# Side-chain replacements in a nanobody against a cupin protein

The target is a cupin domain-containing protein from Methanomicrobia, possibly a single domain of a longer chain. The site spans several strands and nearby loops, where exposed prolines lie among charged residues.

Target sequence: MVDLIDHFDIQGRIEYDENAPVKHDLLKTEWFNAVLVCLEAGQEIPPHPEPYAVLFIVLDGEGTITVGIERYDVTPTHVIFAPQGSVRGIAPRTRMSILGIQQPH

Starting nanobody (VHH): EVQLVESGGGLVRAGGSLRLSCAASLRTDDSSNIYYGWFRQDPGKEREFVAAIPRDGDETSYPDSVKGRFTISKDNARNAVYLQMNNLKPEDTAVYYCAVYMDDYDVTPFYFYWGQGTQVTVSS

Structure prediction before any mutation:
Amino acid sequence: MVDLIDHFDIQGRIEYDENAPVKHDLLKTEWFNAVLVCLEAGQEIPPHPEPYAVLFIVLDGEGTITVGIERYDVTPTHVIFAPQGSVRGIAPRTRMSILGIQQPH
Amino acid sequence: EVQLVESGGGLVRAGGSLRLSCAASLRTDDSSNIYYGWFRQDPGKEREFVAAIPRDGDETSYPDSVKGRFTISKDNARNAVYLQMNNLKPEDTAVYYCAVYMDDYDVTPFYFYWGQGTQVTVSS
């Protein structure tokens, strides 16, 4: 059996920490990065700028994603795009898991 | 662990200037993308992003509300970060927090670190 670095089940990577959000690098390529962010209810990532663009895809849970000055109520399957250099943040109402597809950096 | 101590807050009249300082103690040895930031908070409101600069780079970020009036800078030799605040307005009155945050690392848990805050009061 061969472990394929480019093939995995995100469900098996979901992990929460009681003290802080958990961020896993799933894949790093020259064309994009993929990260998994797991947050318990109330574990906010405050709105702050990052140099890379990111596409957020909500996998489970609900809360608010901020991009710039806009706040979006999100549930599973919602997709939110944060352009390069924009302010972005996550405020989970419930436990959340979010896939992030990032510009490489 | 990261420890942050702010200083330089105080009372100033509208139109005046203040310079905030933050002494940073960083104990991470393998992070590739560390950012310094300034945030501010009015009582009863959420913290507002004010300025950011990467530790290893020069590209700064500001919201429109302070762009052109505030300047973040750093001195890596002294492990210090600064916020120069010019043309201050009563609306700039807040507790200002120094912050360190890191991106693009496979470390759990995610870290966003804060100082204790320094009060800035701008009188009319």

Every structure and binding effect described here comes from computation rather than measurement. Residues are numbered sequentially along each chain, without an antibody numbering scheme. Each variant is made from the current lead, the best design so far, and compared with it.

## Lysine in place of Tyr101, asparagine in place of Asp104, glutamate in place of Val107

In the starting CDR3, Tyr101 rests on target His48 and hydrogen-bonds to the Pro49 backbone. Binder Asp104 pairs with target Lys28, touches His105 and lies near the like-charged Asp25, while binder Val107 grazes target Lys23.

Predicted affinity is lower. The variant has no reliable modelled pose, so the loss cannot be traced to a particular replacement.

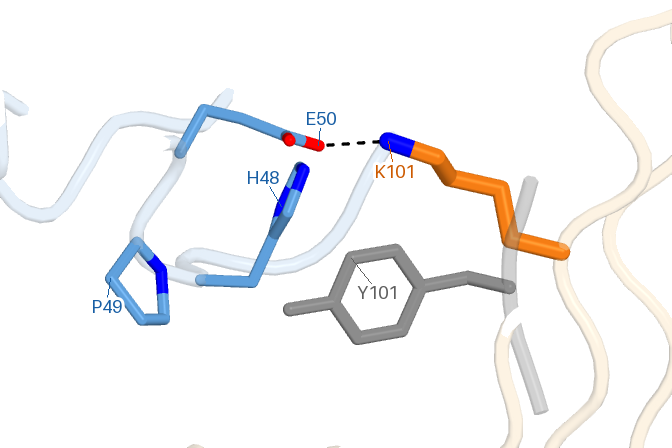
Lysine in place of Tyr101, with the old side chain gray, the new one orange, and target His48, Pro49 and Glu50 blue. Each close-up shows one of several predicted models, with close polar atoms joined by dashes; only those that persist from model to model count as bonds in the text.

## Glutamine in place of Thr108

Thr108 in CDR3 only brushes target Val22 and Lys23. With glutamine, predicted affinity is essentially unchanged, and the starting design stays. Gln108 settles against Val22 and binder Ala52 meets target Pro49, but these contacts apparently add little.

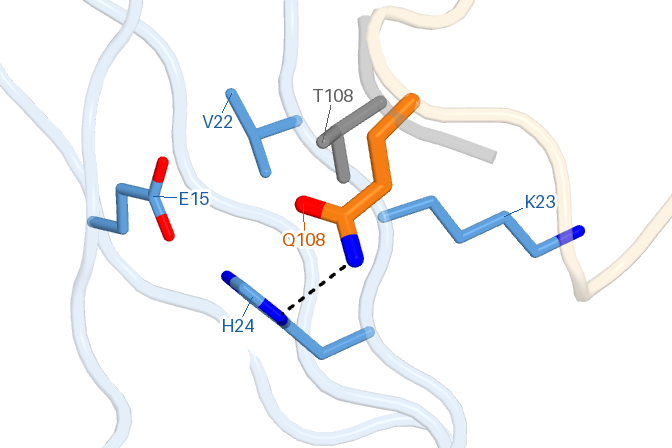
Glutamine in place of Thr108, beside target Glu15, Val22, Lys23 and His24.

## Leucine in place of Tyr101

This replacement removes the ring that lies on target His48 and the hydroxyl able to bond to the Pro49 backbone. The variant is predicted to bind much more weakly, and its placement is uncertain. Hydrophobicity alone probably cannot substitute for tyrosine's reach and flat shape.

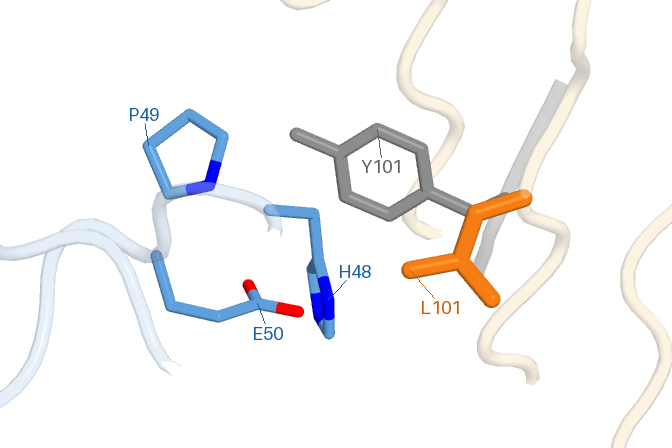
Leucine in place of Tyr101, with target His48, Pro49 and Glu50.

## Tryptophan in place of Pro54, arginine in place of Pro109, leucine in place of Phe110

Pro54 in CDR2 has no lasting target contact. In CDR3, Pro109 touches target Asp17, while Phe110 meets target Ile45 and shares a backbone hydrogen bond with Pro21.

Predicted affinity is higher, and this variant becomes the current lead. Trp54 lies against target Glu50 and Pro51. Arg109 forms salt bridges with target Glu15 and Asp17 and contacts Ala20 and Val22. Leu110 keeps the phenylalanine's contacts and adds packing against target Pro21 and Lys23.

The pose also shifts, moving binder Asp103 and Asp106 away from like charges but costing Tyr101 its hydrogen bond. Better charge matching and broader packing may both help, though no replacement can be credited alone.

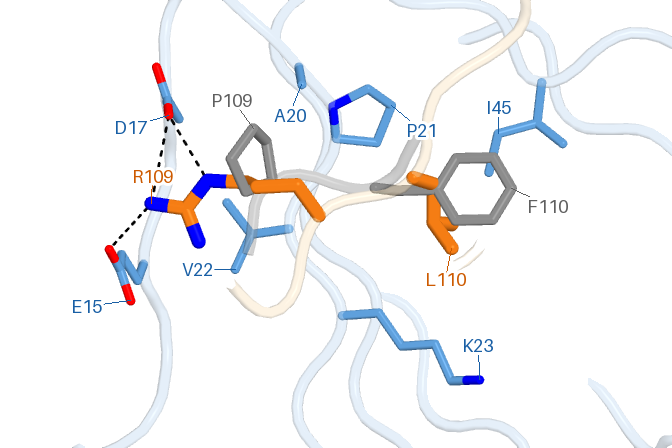
Leucine in place of Phe110 and arginine in place of Pro109, among target Glu15, Asp17, Ala20, Pro21, Val22, Lys23 and Ile45.

## Asparagine in place of Arg109

Arg109 pairs with target Glu15 and Asp17 and lies along Ala20 and Val22. Asparagine gives far lower predicted affinity, with no dependable pose. A short, neutral amide probably supplies neither the charge pairing nor the packing of arginine.

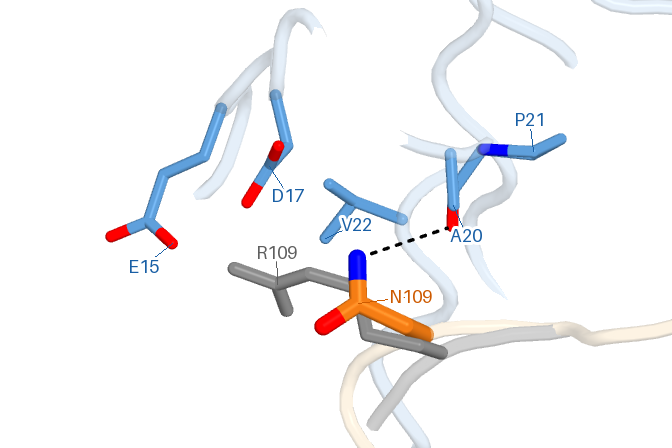
Asparagine in place of Arg109, near target Glu15, Asp17, Ala20 and Val22.

## Leucine in place of Arg109

Here a nonpolar side chain replaces the arginine that bridges target Glu15 and Asp17. The variant is predicted to bind more weakly. Leu109 still touches target Asp17, Ala20 and Val22, but the salt bridges disappear and binder Leu110 leaves target Ile45. Retained packing may explain why leucine costs less than asparagine, while the remaining deficit suggests that charge matters.

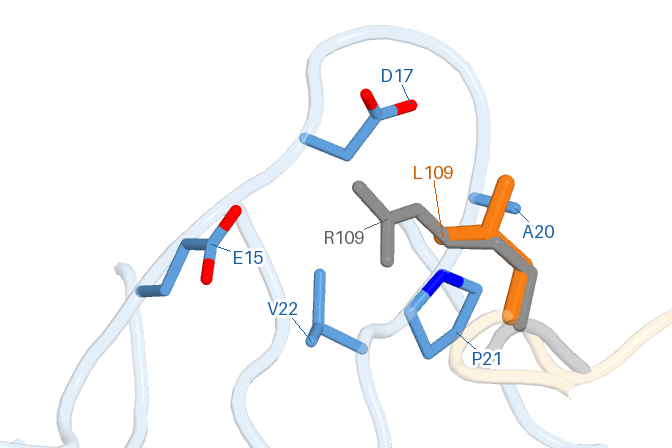
Leucine in place of Arg109, near target Glu15, Asp17, Ala20 and Val22.

## Arginine in place of Asn33

Asn33 in CDR1 makes no consistent contact with the target. With arginine, the nanobody is predicted to bind more tightly, and the replacement joins the current lead. Arg33 forms a salt bridge with target Glu50. The gain likely comes from a positive side chain long enough to reach this acidic loop residue.

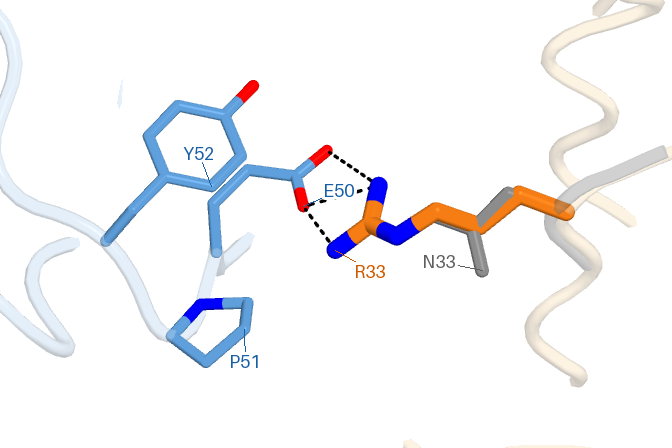
Arginine in place of Asn33, with target Glu50, Pro51 and Tyr52.

## Phenylalanine in place of Tyr35, aspartate in place of Ser61, leucine in place of Phe112

Tyr35 in CDR1 now skims target Pro49, Glu50 and Pro51. Ser61 in CDR2 touches target Pro49, and Phe112 in CDR3 covers target Pro46 and His48.

Predicted affinity is much lower despite several new contacts. Phe35 meets target His48 and Asp61 reaches target Val87. Leu112 trades His48 for target Glu44, and binder Trp114 loses Pro46. Poorer aromatic packing or a partly buried aspartate could be responsible, but the effects cannot be separated.

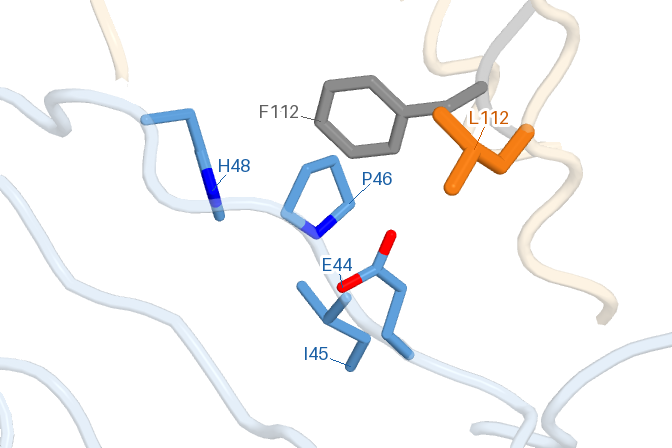
Leucine in place of Phe112, with target Glu44, Ile45, Pro46 and His48.

## Glutamine in place of Thr108, next to Arg109

In the current lead, the backbone of Thr108 hydrogen-bonds to that of target Lys23. Glutamine leaves predicted affinity about the same, so the current lead stands. The backbone bond persists and Gln108 adds a hydrogen bond to target His24, which may only repay the cost of displacing water.

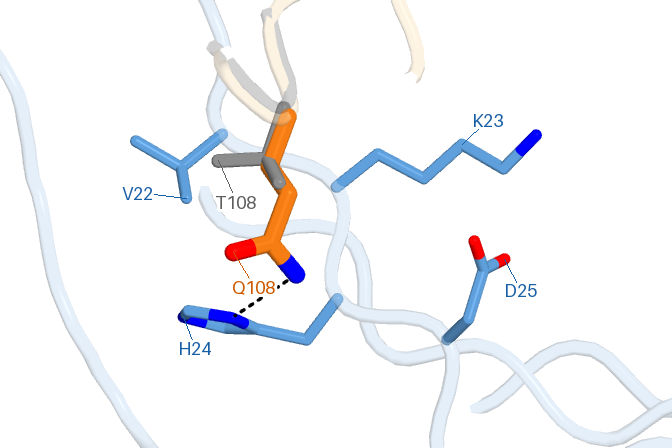
Glutamine in place of Thr108, alongside target Val22, Lys23, His24 and Asp25.

## Glutamine in place of Tyr35, lysine in place of Arg55, glutamine in place of Thr108

Tyr35 lightly touches the target loop from Pro49 to Pro51, Arg55 in CDR2 has no regular target partner, and Thr108 bonds to target Lys23 through the backbone.

This variant is predicted to bind far more tightly, and all three replacements carry forward. Gln35 lies against Pro49 and hydrogen-bonds to its backbone. Lys55 finds no stable contact, while Gln108 keeps the backbone bond and again reaches target His24.

Because Gln108 alone makes little difference, a plausible explanation is that the Gln35 amide satisfies an exposed backbone carbonyl. A contribution from Lys55, or from the combination, remains possible.

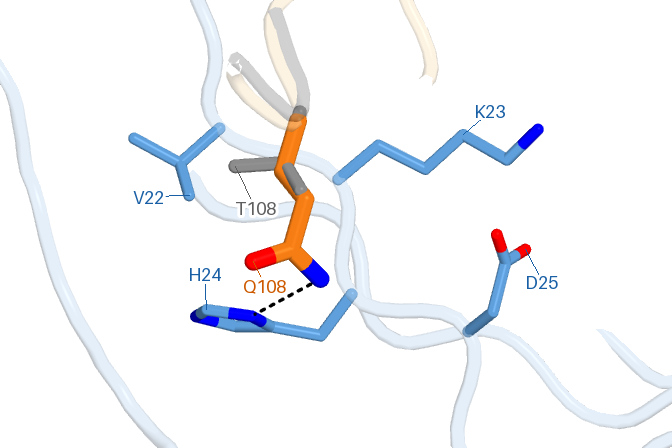
Glutamine in place of Thr108, with target Val22, Lys23, His24 and Asp25.

## Arginine in place of Trp54, valine in place of Leu110 and Tyr111

Trp54 covers target Glu50 and Pro51. Leu110 sits against target Lys23 and Ile45 with a backbone bond to Pro21, and its CDR3 neighbour Tyr111 rests on target Ala20.

The result is much lower predicted affinity. Val110 preserves the leucine's contacts, but Val111 scarcely reaches Ala20 and Arg54 holds no steady contact, even with the acidic Glu50. Binder Gln35 and Tyr101 also lose packing. Removing the broad aromatic surfaces may loosen the interface.

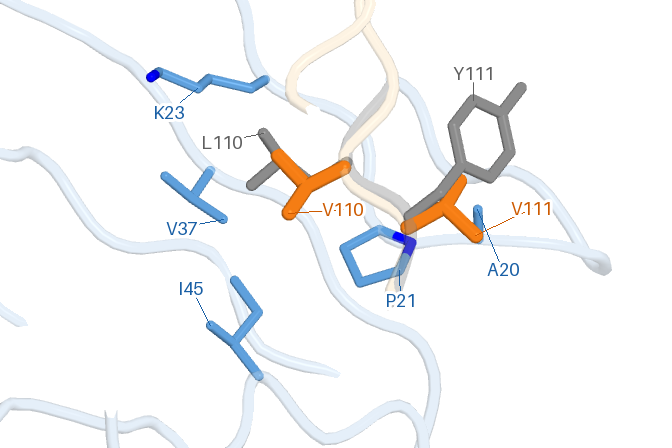
Valine in place of Leu110 and Tyr111, among target Ala20, Pro21, Lys23, Val37 and Ile45.

## Valine in place of Gln35, tryptophan in place of Glu59, glutamate in place of Tyr111

Gln35 bonds to the target's Pro49 backbone, Glu59 in CDR2 grazes target Pro51, and Tyr111 contacts target Ala20.

The nanobody is predicted to bind far more weakly. Trp59 spreads over target Pro49 to Pro51 and Glu111 still meets Ala20, but Val35 only brushes target Glu50. Binder Trp54, Tyr101 and Leu110 all give up some packing. Possible causes include the missing amide at 35 and a new negative charge near an acidic loop.

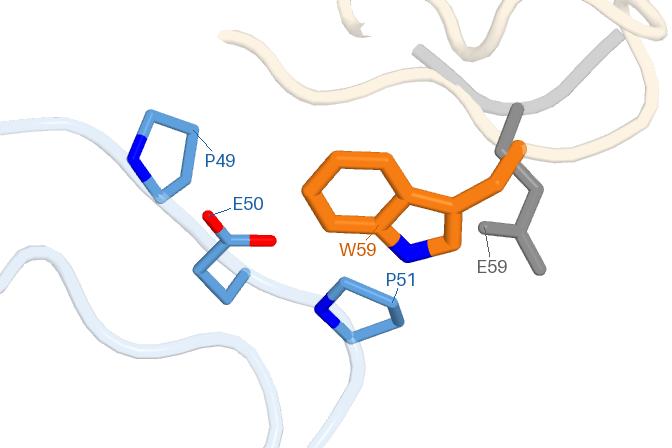
Tryptophan in place of Glu59, with target Pro49, Glu50 and Pro51.

## Serine in place of Asp29, alanine in place of Ser32, serine in place of Gly57

Asp29 and Ser32 in CDR1 and Gly57 in CDR2 all lack persistent target contacts. Predicted affinity hardly moves, and the replacements are not kept. The new residues do not engage the target either, which probably explains the tolerance.

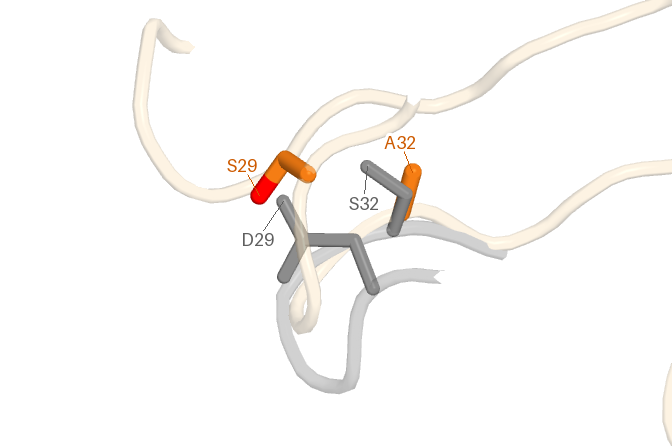
Serine in place of Asp29 and alanine in place of Ser32, with no target residue close enough to draw.

## Glycine in place of Asp103, leucine in place of Arg109, isoleucine in place of Tyr111

Asp103 in CDR3 now forms a salt bridge with target Lys23. Arg109 pairs with target Glu15 and Asp17, and Tyr111 lies on target Ala20.

Together the replacements make predicted affinity far lower. Ile111 retains Ala20 and Leu109 touches Asp17 and Ala20, but Gly103 hardly meets Lys23. The salt bridges at both 103 and 109 vanish, as does that between binder Arg33 and target Glu50. This widespread loss of charge pairing is the likely cause.

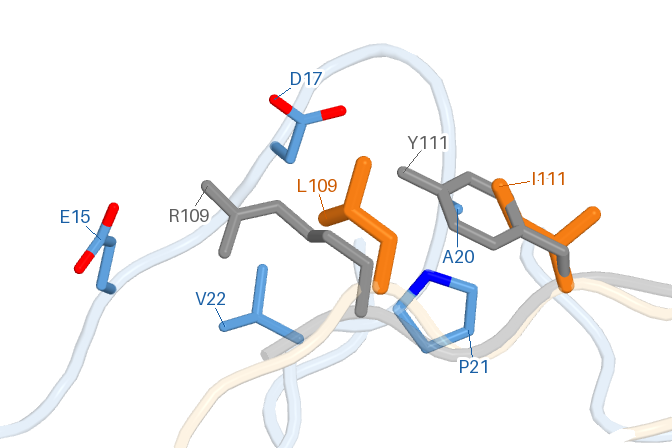
Leucine in place of Arg109 and isoleucine in place of Tyr111, near target Glu15, Asp17, Ala20 and Val22.

## Asparagine in place of Gln35, arginine in place of Tyr101, glycine in place of Asp103

The outgoing residues engage target Pro49, His48 and Lys23, respectively. The variant is predicted to bind much more weakly and cannot be placed with confidence. A shorter amide, a missing ring and a lost negative charge could each contribute.

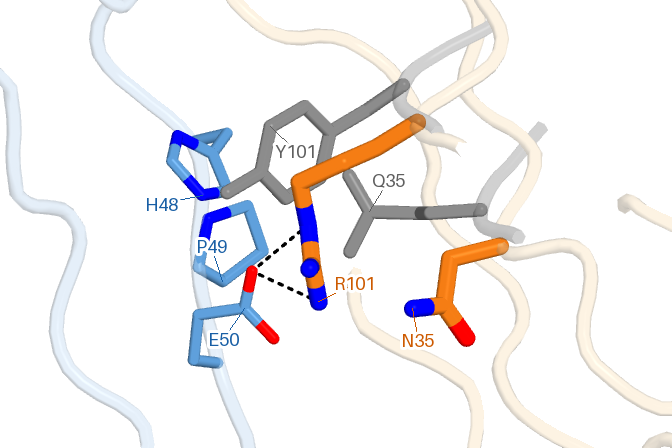
Arginine in place of Tyr101 and asparagine in place of Gln35, with target His48, Pro49 and Glu50.

## Phenylalanine in place of Arg33

Arg33 supplies the salt bridge to target Glu50. Predicted affinity is lower with phenylalanine, which finds no lasting partner. Binder Trp54 gains contact with target Pro49, while binder Gln35 and Leu110 lose some packing. Taken with the original asparagine, this suggests that position 33 benefits from charge and reach more than bulk.

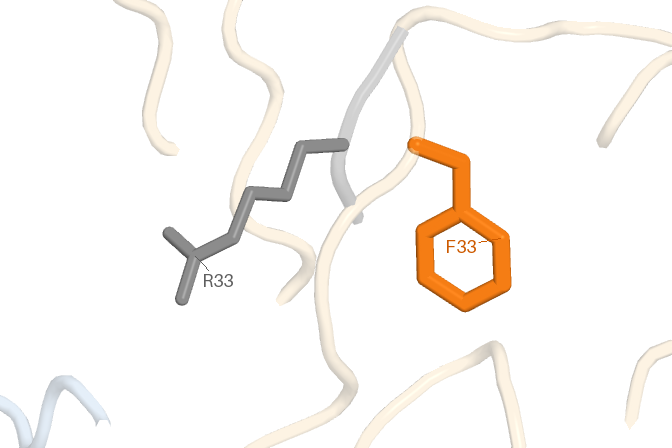
Phenylalanine in place of Arg33, with the old binder laid onto the new pose and no target residue near enough to draw.

## Lysine in place of Asp103, serine in place of Arg109, phenylalanine in place of Tyr111

Asp103 pairs with target Lys23, Arg109 bridges target Glu15 and Asp17, and Tyr111 touches target Ala20. Predicted affinity is much lower, and no trustworthy pose emerges. Lys103 may repel Lys23, and serine cannot form arginine's salt bridges, though neither effect is isolated here.

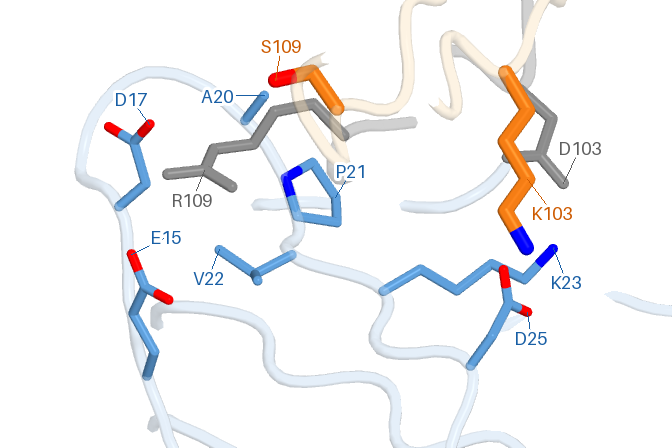
Serine in place of Arg109 and lysine in place of Asp103, laid onto the earlier design's pose, with target Glu15, Asp17, Ala20, Pro21, Val22, Lys23 and Asp25.

## The resulting design

The best design overall carries Arg33, Gln35, Trp54, Lys55, Gln108, Arg109 and Leu110. Its predicted affinity is far higher than that of the starting nanobody, and its interface is modelled with confidence.

Final sequence: EVQLVESGGGLVRAGGSLRLSCAASLRTDDSSRIQYGWFRQDPGKEREFVAAIWKDGDETSYPDSVKGRFTISKDNARNAVYLQMNNLKPEDTAVYYCAVYMDDYDVQRLYFYWGQGTQVTVSS

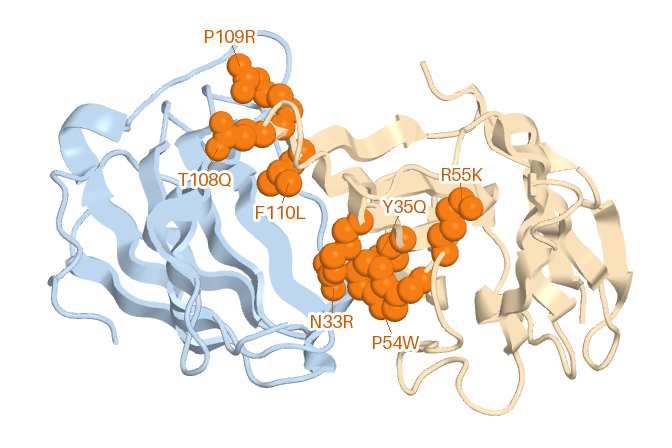
The whole final complex, with the target pale blue, the binder pale orange, and side chains that differ from the start as orange spheres.

## What this target wants from a binder

The predictions favor matched charges. The clearest cases are arginine at binder position 109, facing target Glu15 and Asp17, and arginine at 33, facing target Glu50, both supported by single replacements. Binder Asp103 pairs with target Lys23 but is only varied in combinations. Framework Glu46 pairs with target Arg71 and is never varied.

Along the target stretch from Pro46 to Pro51, the favored binder side chains are mostly aromatic: Tyr101 on His48, Phe112 on Pro46 and His48, and Trp54 on Glu50 and Pro51, backed by framework Phe39, Phe49 and Trp114. Among them, glutamine at 35 offers a hydrogen bond to the target's Pro49 backbone. Binder positions 108 and 110 hold target Lys23 and Pro21 through backbone bonds, with leucine at 110 adding nonpolar contact to Ile45.

The predictions argue against neutralizing the paired arginines or replacing Tyr101 with leucine. They also disfavor combinations that strip out interface rings, shorten Gln35 or remove the charge of Asp103. Extra contacts alone do not ensure higher predicted affinity, especially when existing ones are lost along the way.